# Editing a nanobody against a Nitrosopumilus output domain

The target is a Nitrosopumilus output domain-containing protein from Nitrososphaeria.

Target sequence: MQNQHATNHDEFVIRVSKLVREHLTRVLGNSTVMVIDSWLRQRGCRGIEDVCIDPEKVKLYLHMIFRDAAILLENEVARALEEEFLSYPEDNDHVKEVMLIVKKLRTHNR

Starting nanobody, numbered sequentially rather than by an antibody scheme: EVQLVESGGGVVQPGGSLRLSCAASGSVSRLALMAWYRQAPGKQRELVALITSGGITFSADSVKGRFTISRVNAKDTVYLQMNSLRPEDTALYYCYMILIRGGGFVDYWGQGTLVTVSS

Predicted complex (target, then binder):
Amino acid sequence: MQNQHATNHDEFVIRVSKLVREHLTRVLGNSTVMVIDSWLRQRGCRGIEDVCIDPEKVKLYLHMIFRDAAILLENEVARALEEEFLSYPEDNDHVKEVMLIVKKLRTHNR
Amino acid sequence: EVQLVESGGGVVQPGGSLRLSCAASGSVSRLALMAWYRQAPGKQRELVALITSGGITFSADSVKGRFTISRVNAKDTVYLQMNSLRPEDTALYYCYMILIRGGGFVDYWGQGTLVTVSS
Repeated sequence: MQNQHATNHDEFVIRVSKLVREHLTRVLGNSTVMVIDSWLRQRGCRGIEDVCIDPEKVKLYLHMIFRDAAILLENEVARALEEEFLSYPEDNDHVKEVMLIVKKLRTHNR
Repeated sequence: EVQLVESGGGVVQPGGSLRLSCAASGSVSRLALMAWYRQAPGKQRELVALITSGGITFSADSVKGRFTISRVNAKDTVYLQMNSLRPEDTALYYCYMILIRGGGFVDYWGQGTLVTVSS
């Protein structure tokens, strides 16, 4: 008997990660995104997927690569996530989780 | 090795226009992004505009609507068209490039081209 909560959460992580990867690929190109993944994995991340788990760590490494341009990329990712989940009920647990990720991506220290 | 060479800077009156060019020497086949930065006397260097390898552009709010970054496909050249210039746009303008090399990223800076906007 499958655990519905574990299966549902795994699908959520996969969906968010796919959306982020697709959006960044459209903006930066596939070669760049593949190298970002490799860069993150060399530094203890699993790749872009870690935006669901530790968005602040992903932000740190994007800033090391892209300097000020990282802010623009983070805002674009936040916008894409927000738009994807716009039609979902506000009390949905995944919408709440996505909005926490969006908030962290939009928080910029100068 | 890649070298970036800017050109097109000069003296122009307020309201005027200039077009900056940045040419790369060497192979630029694995571009991640190109950008223009500027540094006015006594101020920190700031991002002006960027273009990604996918052709998506971004501009700083202070120049939005006035400056346009562009890149000619299959060329190692990026342009910054600057219209409606103001005295506060006076600065040394630097070309910046991030390339993919050896499974990582390498960046390059140009030496800069001076833009002076004065009556």

All structures and binding effects described here are inferred by computation, not measured.

Round 1. The binder receives glutamate in place of Thr52 (CDR2), valine in place of Phe105 and glutamine in place of Asp107 (both CDR3). It ranks far lower than the reference, the best design so far, which is here the starting nanobody. In the reference, Thr52 hydrogen-bonds to the backbone of target Val27, Phe105 lies against target Thr32, Val35, Ile36 and Ile65, and Asp107 forms a salt bridge with target Arg67. The variant has no reliable pose, and any of the edits could be responsible.

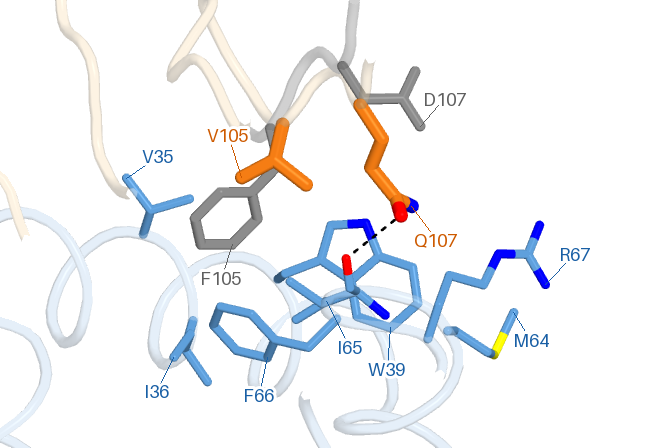
Valine at 105 and glutamine at 107 near target Ile36, Ile65 and Arg67, with old side chains gray, new ones orange and target residues blue. Dashes in these pictures mark polar contacts in a single prediction; the text counts only contacts that most of the models share.

Round 2. With tryptophan in place of Ile98 in CDR3, the design is predicted to bind more weakly. Isoleucine packs against target Phe66, whereas the variant cannot be placed with confidence. The large indole ring may not fit there.

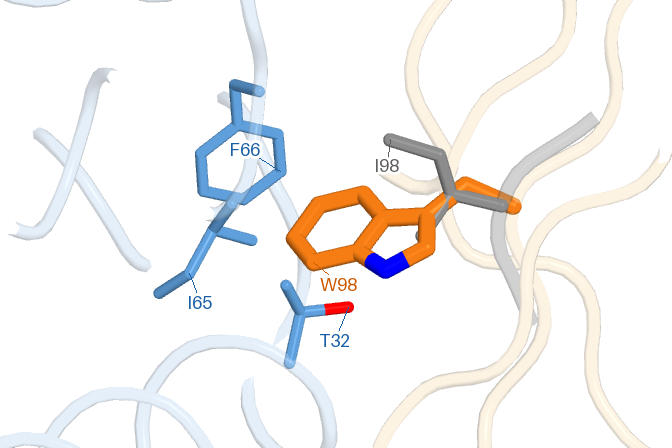
Tryptophan at 98, overlaid on the reference pose, near target Ile65 and Phe66.

Round 3. Methionine in place of Ile98 also scores below the reference. Its pose is uncertain, although the side chain remains hydrophobic. Target Phe66 may prefer a compact, branched partner to a long, flexible one.

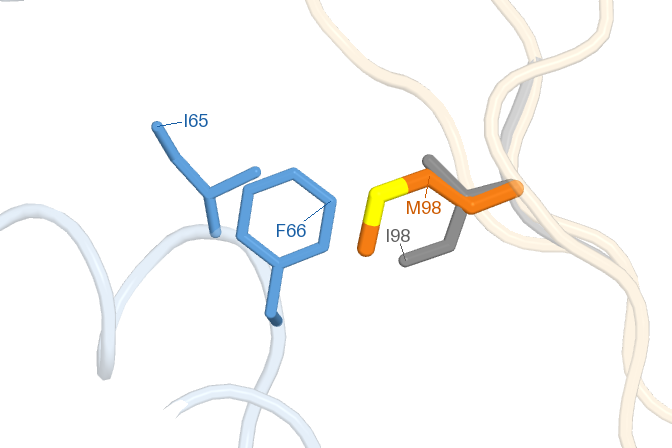
Methionine at 98, overlaid on the reference pose, near target Ile65 and Phe66.

Round 4. Glycine in place of Ala32 in CDR1 makes the design less likely to bind, by the model. Alanine only grazes target Thr32, so lost contact hardly explains why no clear pose emerges. Glycine may loosen the loop.

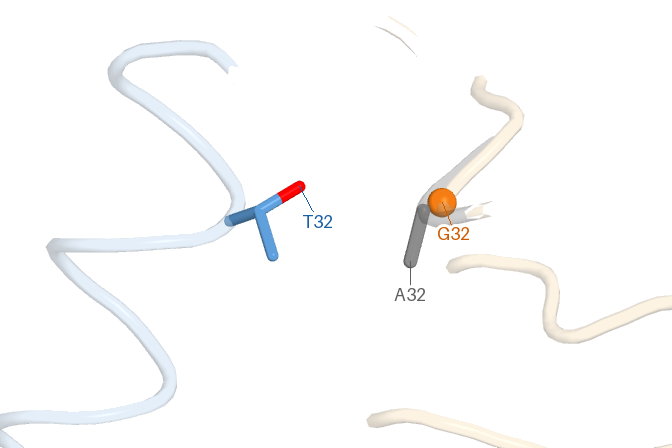
Glycine at 32, overlaid on the reference pose, near target Thr32.

Round 5. Asparagine in place of Ala32, with methionine in place of Phe58 in CDR2, is expected to give a much weaker binder. The pair adds a polar group beside target Thr32 and removes a ring that rests on target Leu72 and Glu76. No dependable pose results, and the two effects cannot be separated.

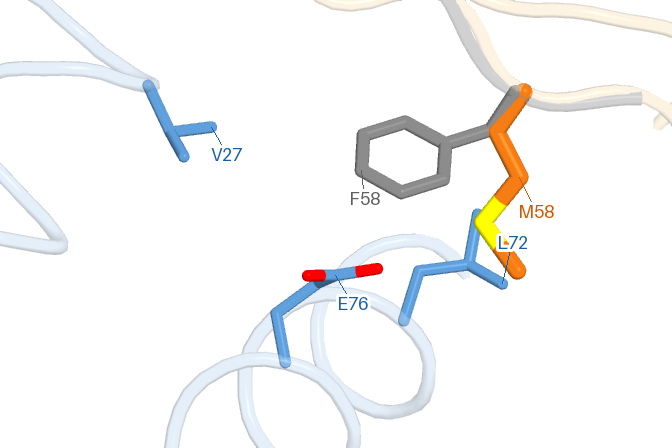
Methionine at 58, overlaid on the reference pose, near target Leu72 and Glu76.

Round 6. Arginine in place of Ala32 scores far below the reference. The model finds no convincing pose. A long, charged side chain is probably hard to accommodate where alanine's methyl group brushes target Thr32.

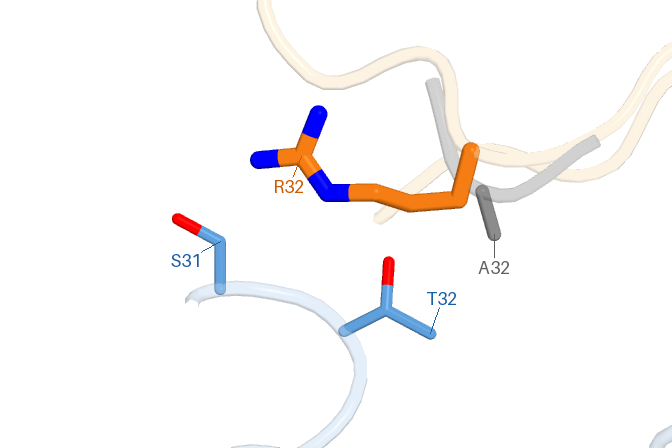
Arginine at 32, overlaid on the reference pose, near target Ser31 and Thr32.

Round 7. The design with isoleucine in place of Leu31 in CDR1 and glycine in place of Phe58 ranks lower. Leu31 hardly reaches target Thr32, while glycine removes the whole side chain that covers target Leu72. That loss is the likelier cause, though the pose is unresolved and neither edit is tested alone.

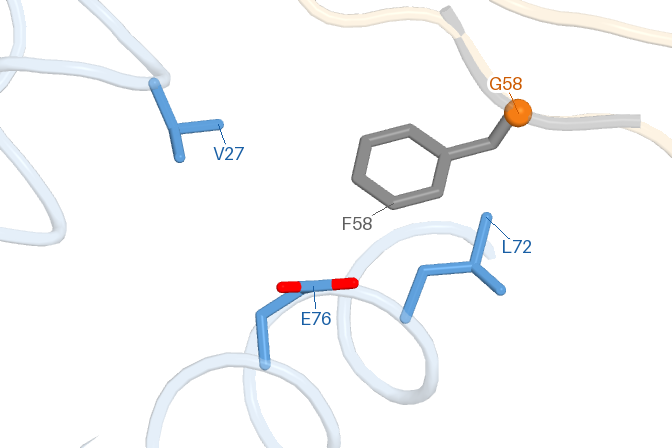
Glycine at 58, overlaid on the reference pose, near target Leu72 and Glu76.

Round 8. Tyrosine in place of Phe105 and glutamate in place of Asp107 together weaken predicted binding. Glutamate keeps the charge that pairs with target Arg67, while tyrosine brings a hydroxyl to the nonpolar patch around target Ile36 and Ile65. Burying that hydroxyl could be costly, but no trustworthy pose confirms this.

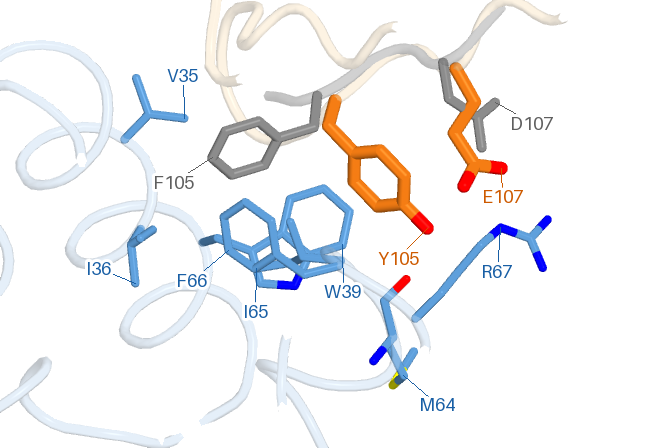
Tyrosine at 105 and glutamate at 107, overlaid on the reference pose, near target Ile36, Ile65 and Arg67.

Round 9. Leucine in place of Ala32 is expected to make a weaker binder. A larger nonpolar group might extend alanine's light touch on target Thr32, yet the variant has no well-defined pose. Hydrophobicity alone is apparently not enough here.

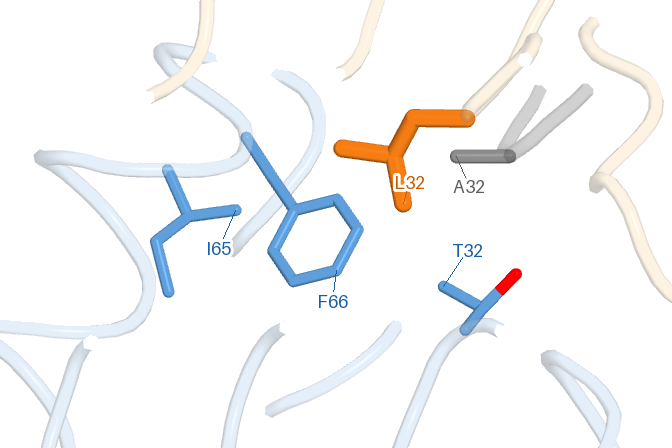
Leucine at 32 near target Thr32, Ile65 and Phe66.

Round 10. With glutamate in place of both Tyr96 and Asp107 in CDR3, the design ranks about level with the reference and is not kept. Tyr96 packs against target Arg67, whereas Glu96 makes no lasting contact. Glu107 preserves the salt bridge and also packs against that arginine, perhaps offsetting the loss. Its tolerance here casts further suspicion on the tyrosine of round 8.

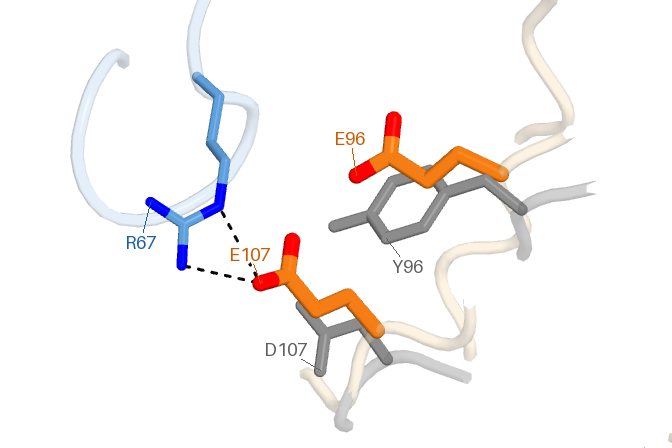
Glutamates at 96 and 107 near target Arg67.

Round 11. Proline in place of Ile100 and arginine in place of Gly104, both in CDR3, leave the design less likely to bind, by the model. In the reference, Ile100 rests on target Thr32 and Val35, and Gly104 skims target Val35 and Trp39. The variant's pose is uncertain; adding proline or removing glycine could distort the loop.

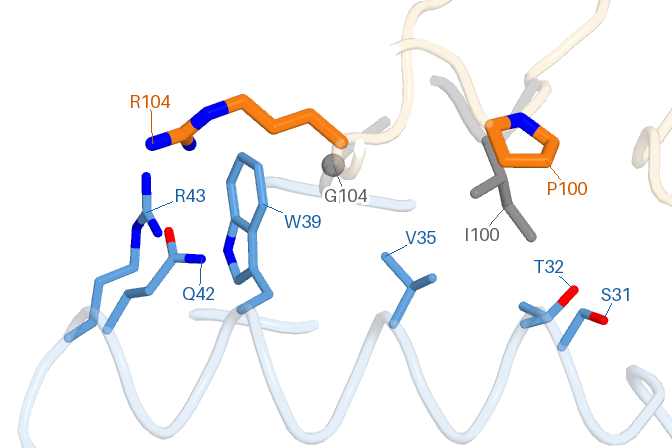
Proline at 100 and arginine at 104, overlaid on the reference pose, near target Thr32, Val35 and Trp39.

Round 12. The variant with glycine in place of Ser53 in CDR2 and proline in place of Val106 in CDR3 scores below the reference. Ser53 hydrogen-bonds to the backbone of target Leu28, while Val106 has no regular contact. Losing the hydroxyl or constraining CDR3 could explain why no firm pose is found.

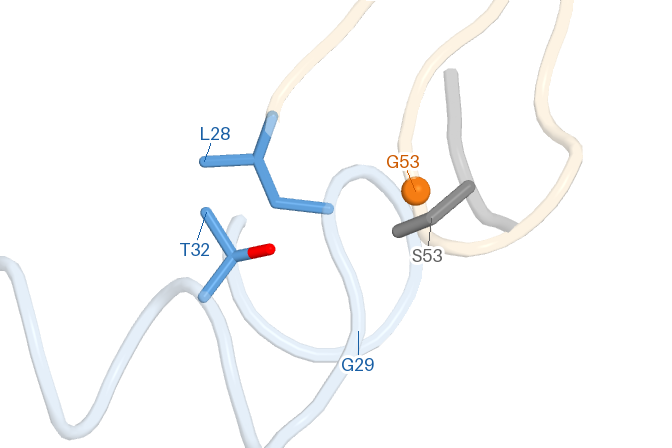
Glycine at 53 near target Leu28, Gly29 and Thr32.

Round 13. Phenylalanine in place of Leu33 in CDR1, leucine in place of Ser53 and tryptophan in place of Phe105 give a design predicted to bind far more weakly. The edits enlarge side chains that meet target Phe66, Leu28 and the Ile36 patch, respectively. Crowding is plausible, but the pose is too uncertain to show it.

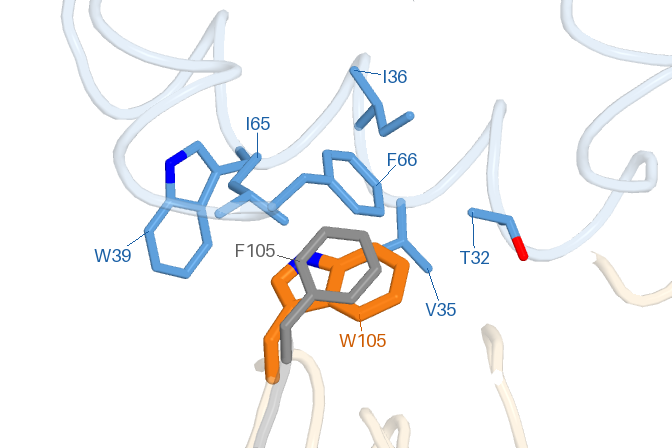
Tryptophan at 105, overlaid on the reference pose, near target Val35, Ile36, Trp39 and Ile65.

Round 14. With phenylalanine in place of Ile56 in CDR2, the design is predicted to bind more tightly and becomes the reference. Isoleucine packs against target Val27, while the ring reaches both Val27 and Glu76. Nearby, binder Ser53 gains a hydrogen bond to target Thr32, and binder Gly54 a backbone hydrogen bond to target Leu28. The broader side chain seems to bridge these helical surfaces and settle the loop.

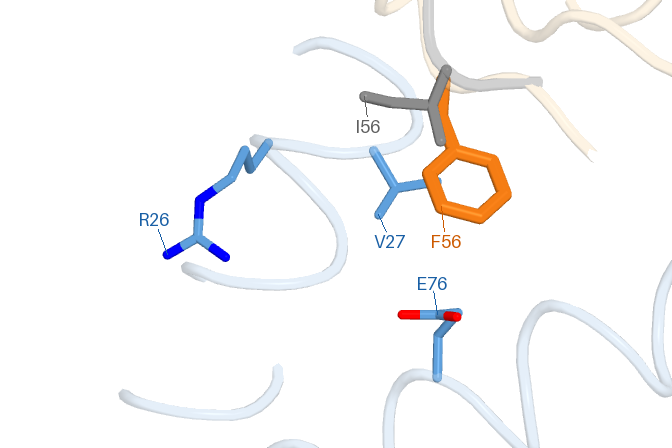
Phenylalanine at 56 near target Arg26, Val27 and Glu76.

Round 15. Leucine in place of Phe58, with glutamate in place of Tyr96, ranks higher, and both edits are carried forward. Phe58 in the reference rests only on target Leu72, whereas leucine reaches Leu72, Leu73 and Glu76. Glu96 gives up tyrosine's contact with target Arg67 and just grazes target Ala69. Binder Leu47 and Leu50 gain packing on target Ala69 and Leu73, respectively, although the hydrogen bonds gained in round 14 disappear and binder Phe105 trades target Trp39 for Thr32. Leucine's closer fit may drive the gain, but this edit is not isolated.

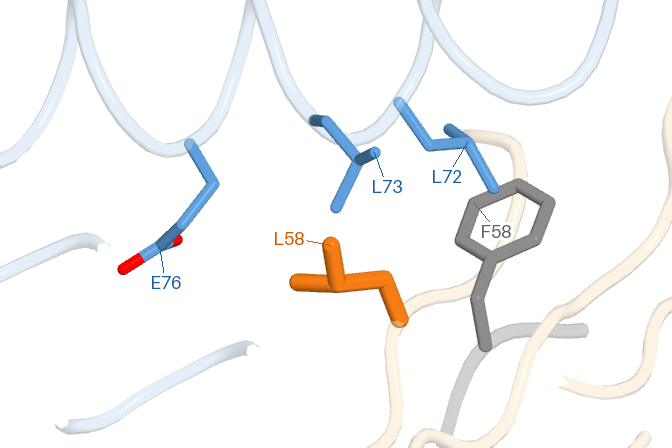
Leucine at 58 near target Leu72, Leu73 and Glu76.

Round 16. Isoleucine in place of Ala32, valine in place of Gly54 in CDR2 and leucine in place of Ile98 yield what is expected to be a stronger binder, and all are kept. Ile32 packs against target Thr32 and Phe66, which alanine only brushes. Val54 gains a contact with target Leu28, and Leu98 maintains the one with Phe66. Binder Phe105 regains target Trp39, while binder Tyr37 loses a hydrogen bond to the backbone of target Ala69, and binder Leu50 and Ile100 leave target Leu73 and Thr32, respectively. Added nonpolar packing may outweigh these losses, though no single edit can be credited. The contrast with leucine in round 9 could reflect isoleucine's shape or the other changes.

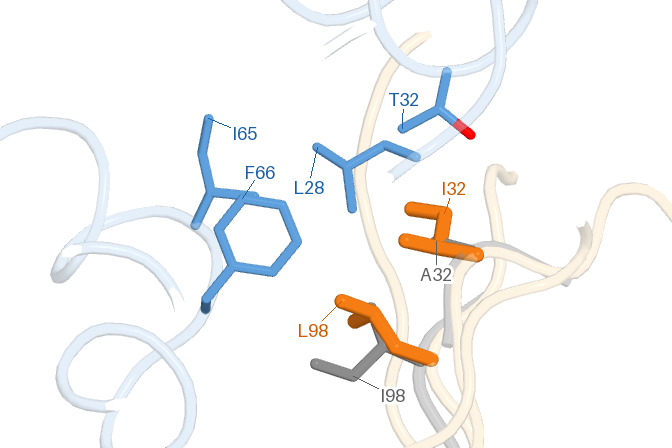
Isoleucine at 32 and leucine at 98 near target Thr32, Ile65 and Phe66.

The design from round 16 is the best overall. It ranks far higher than the starting nanobody, and its interface is predicted with confidence.

Final sequence: EVQLVESGGGVVQPGGSLRLSCAASGSVSRLILMAWYRQAPGKQRELVALITSVGFTLSADSVKGRFTISRVNAKDTVYLQMNSLRPEDTALYYCEMLLIRGGGFVDYWGQGTLVTVSS

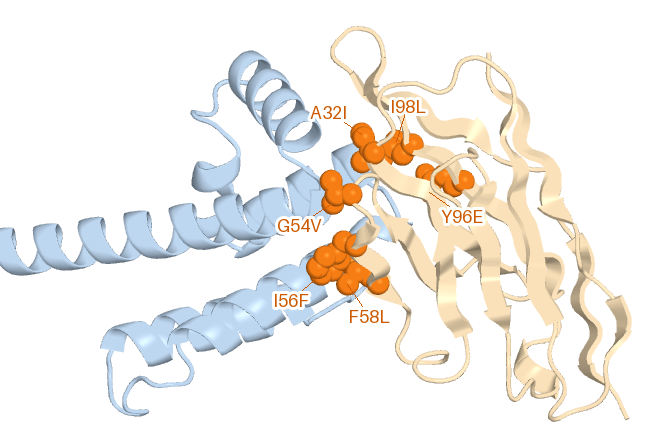
The final complex, with the target pale blue, the binder pale orange and side chains that differ from the start as orange spheres.

The predictions favor a binder that covers this target's helices with well-fitted nonpolar side chains. Binder Ile32, Leu33 and Leu98 gather around target Phe66. Binder Val54 and Phe56 cover target Leu28 and Val27, while Leu47, Leu50 and Leu58 meet the surface around target Leu72. Binder Phe105 spans target Val35, Ile36, Trp39 and Ile65, with binder Ile100 also on Val35. The polar anchors are binder Thr52, hydrogen-bonded to the backbone of target Val27, and framework Arg45, which forms a salt bridge with target Asp68.

The predictions disfavor glycine, leucine and especially arginine at binder position 32, and tryptophan or methionine at 98. Replacing Thr52, Ser53, Ile100 or Phe105, or putting glycine or methionine at 58, also looks risky, although that evidence comes only from combined edits.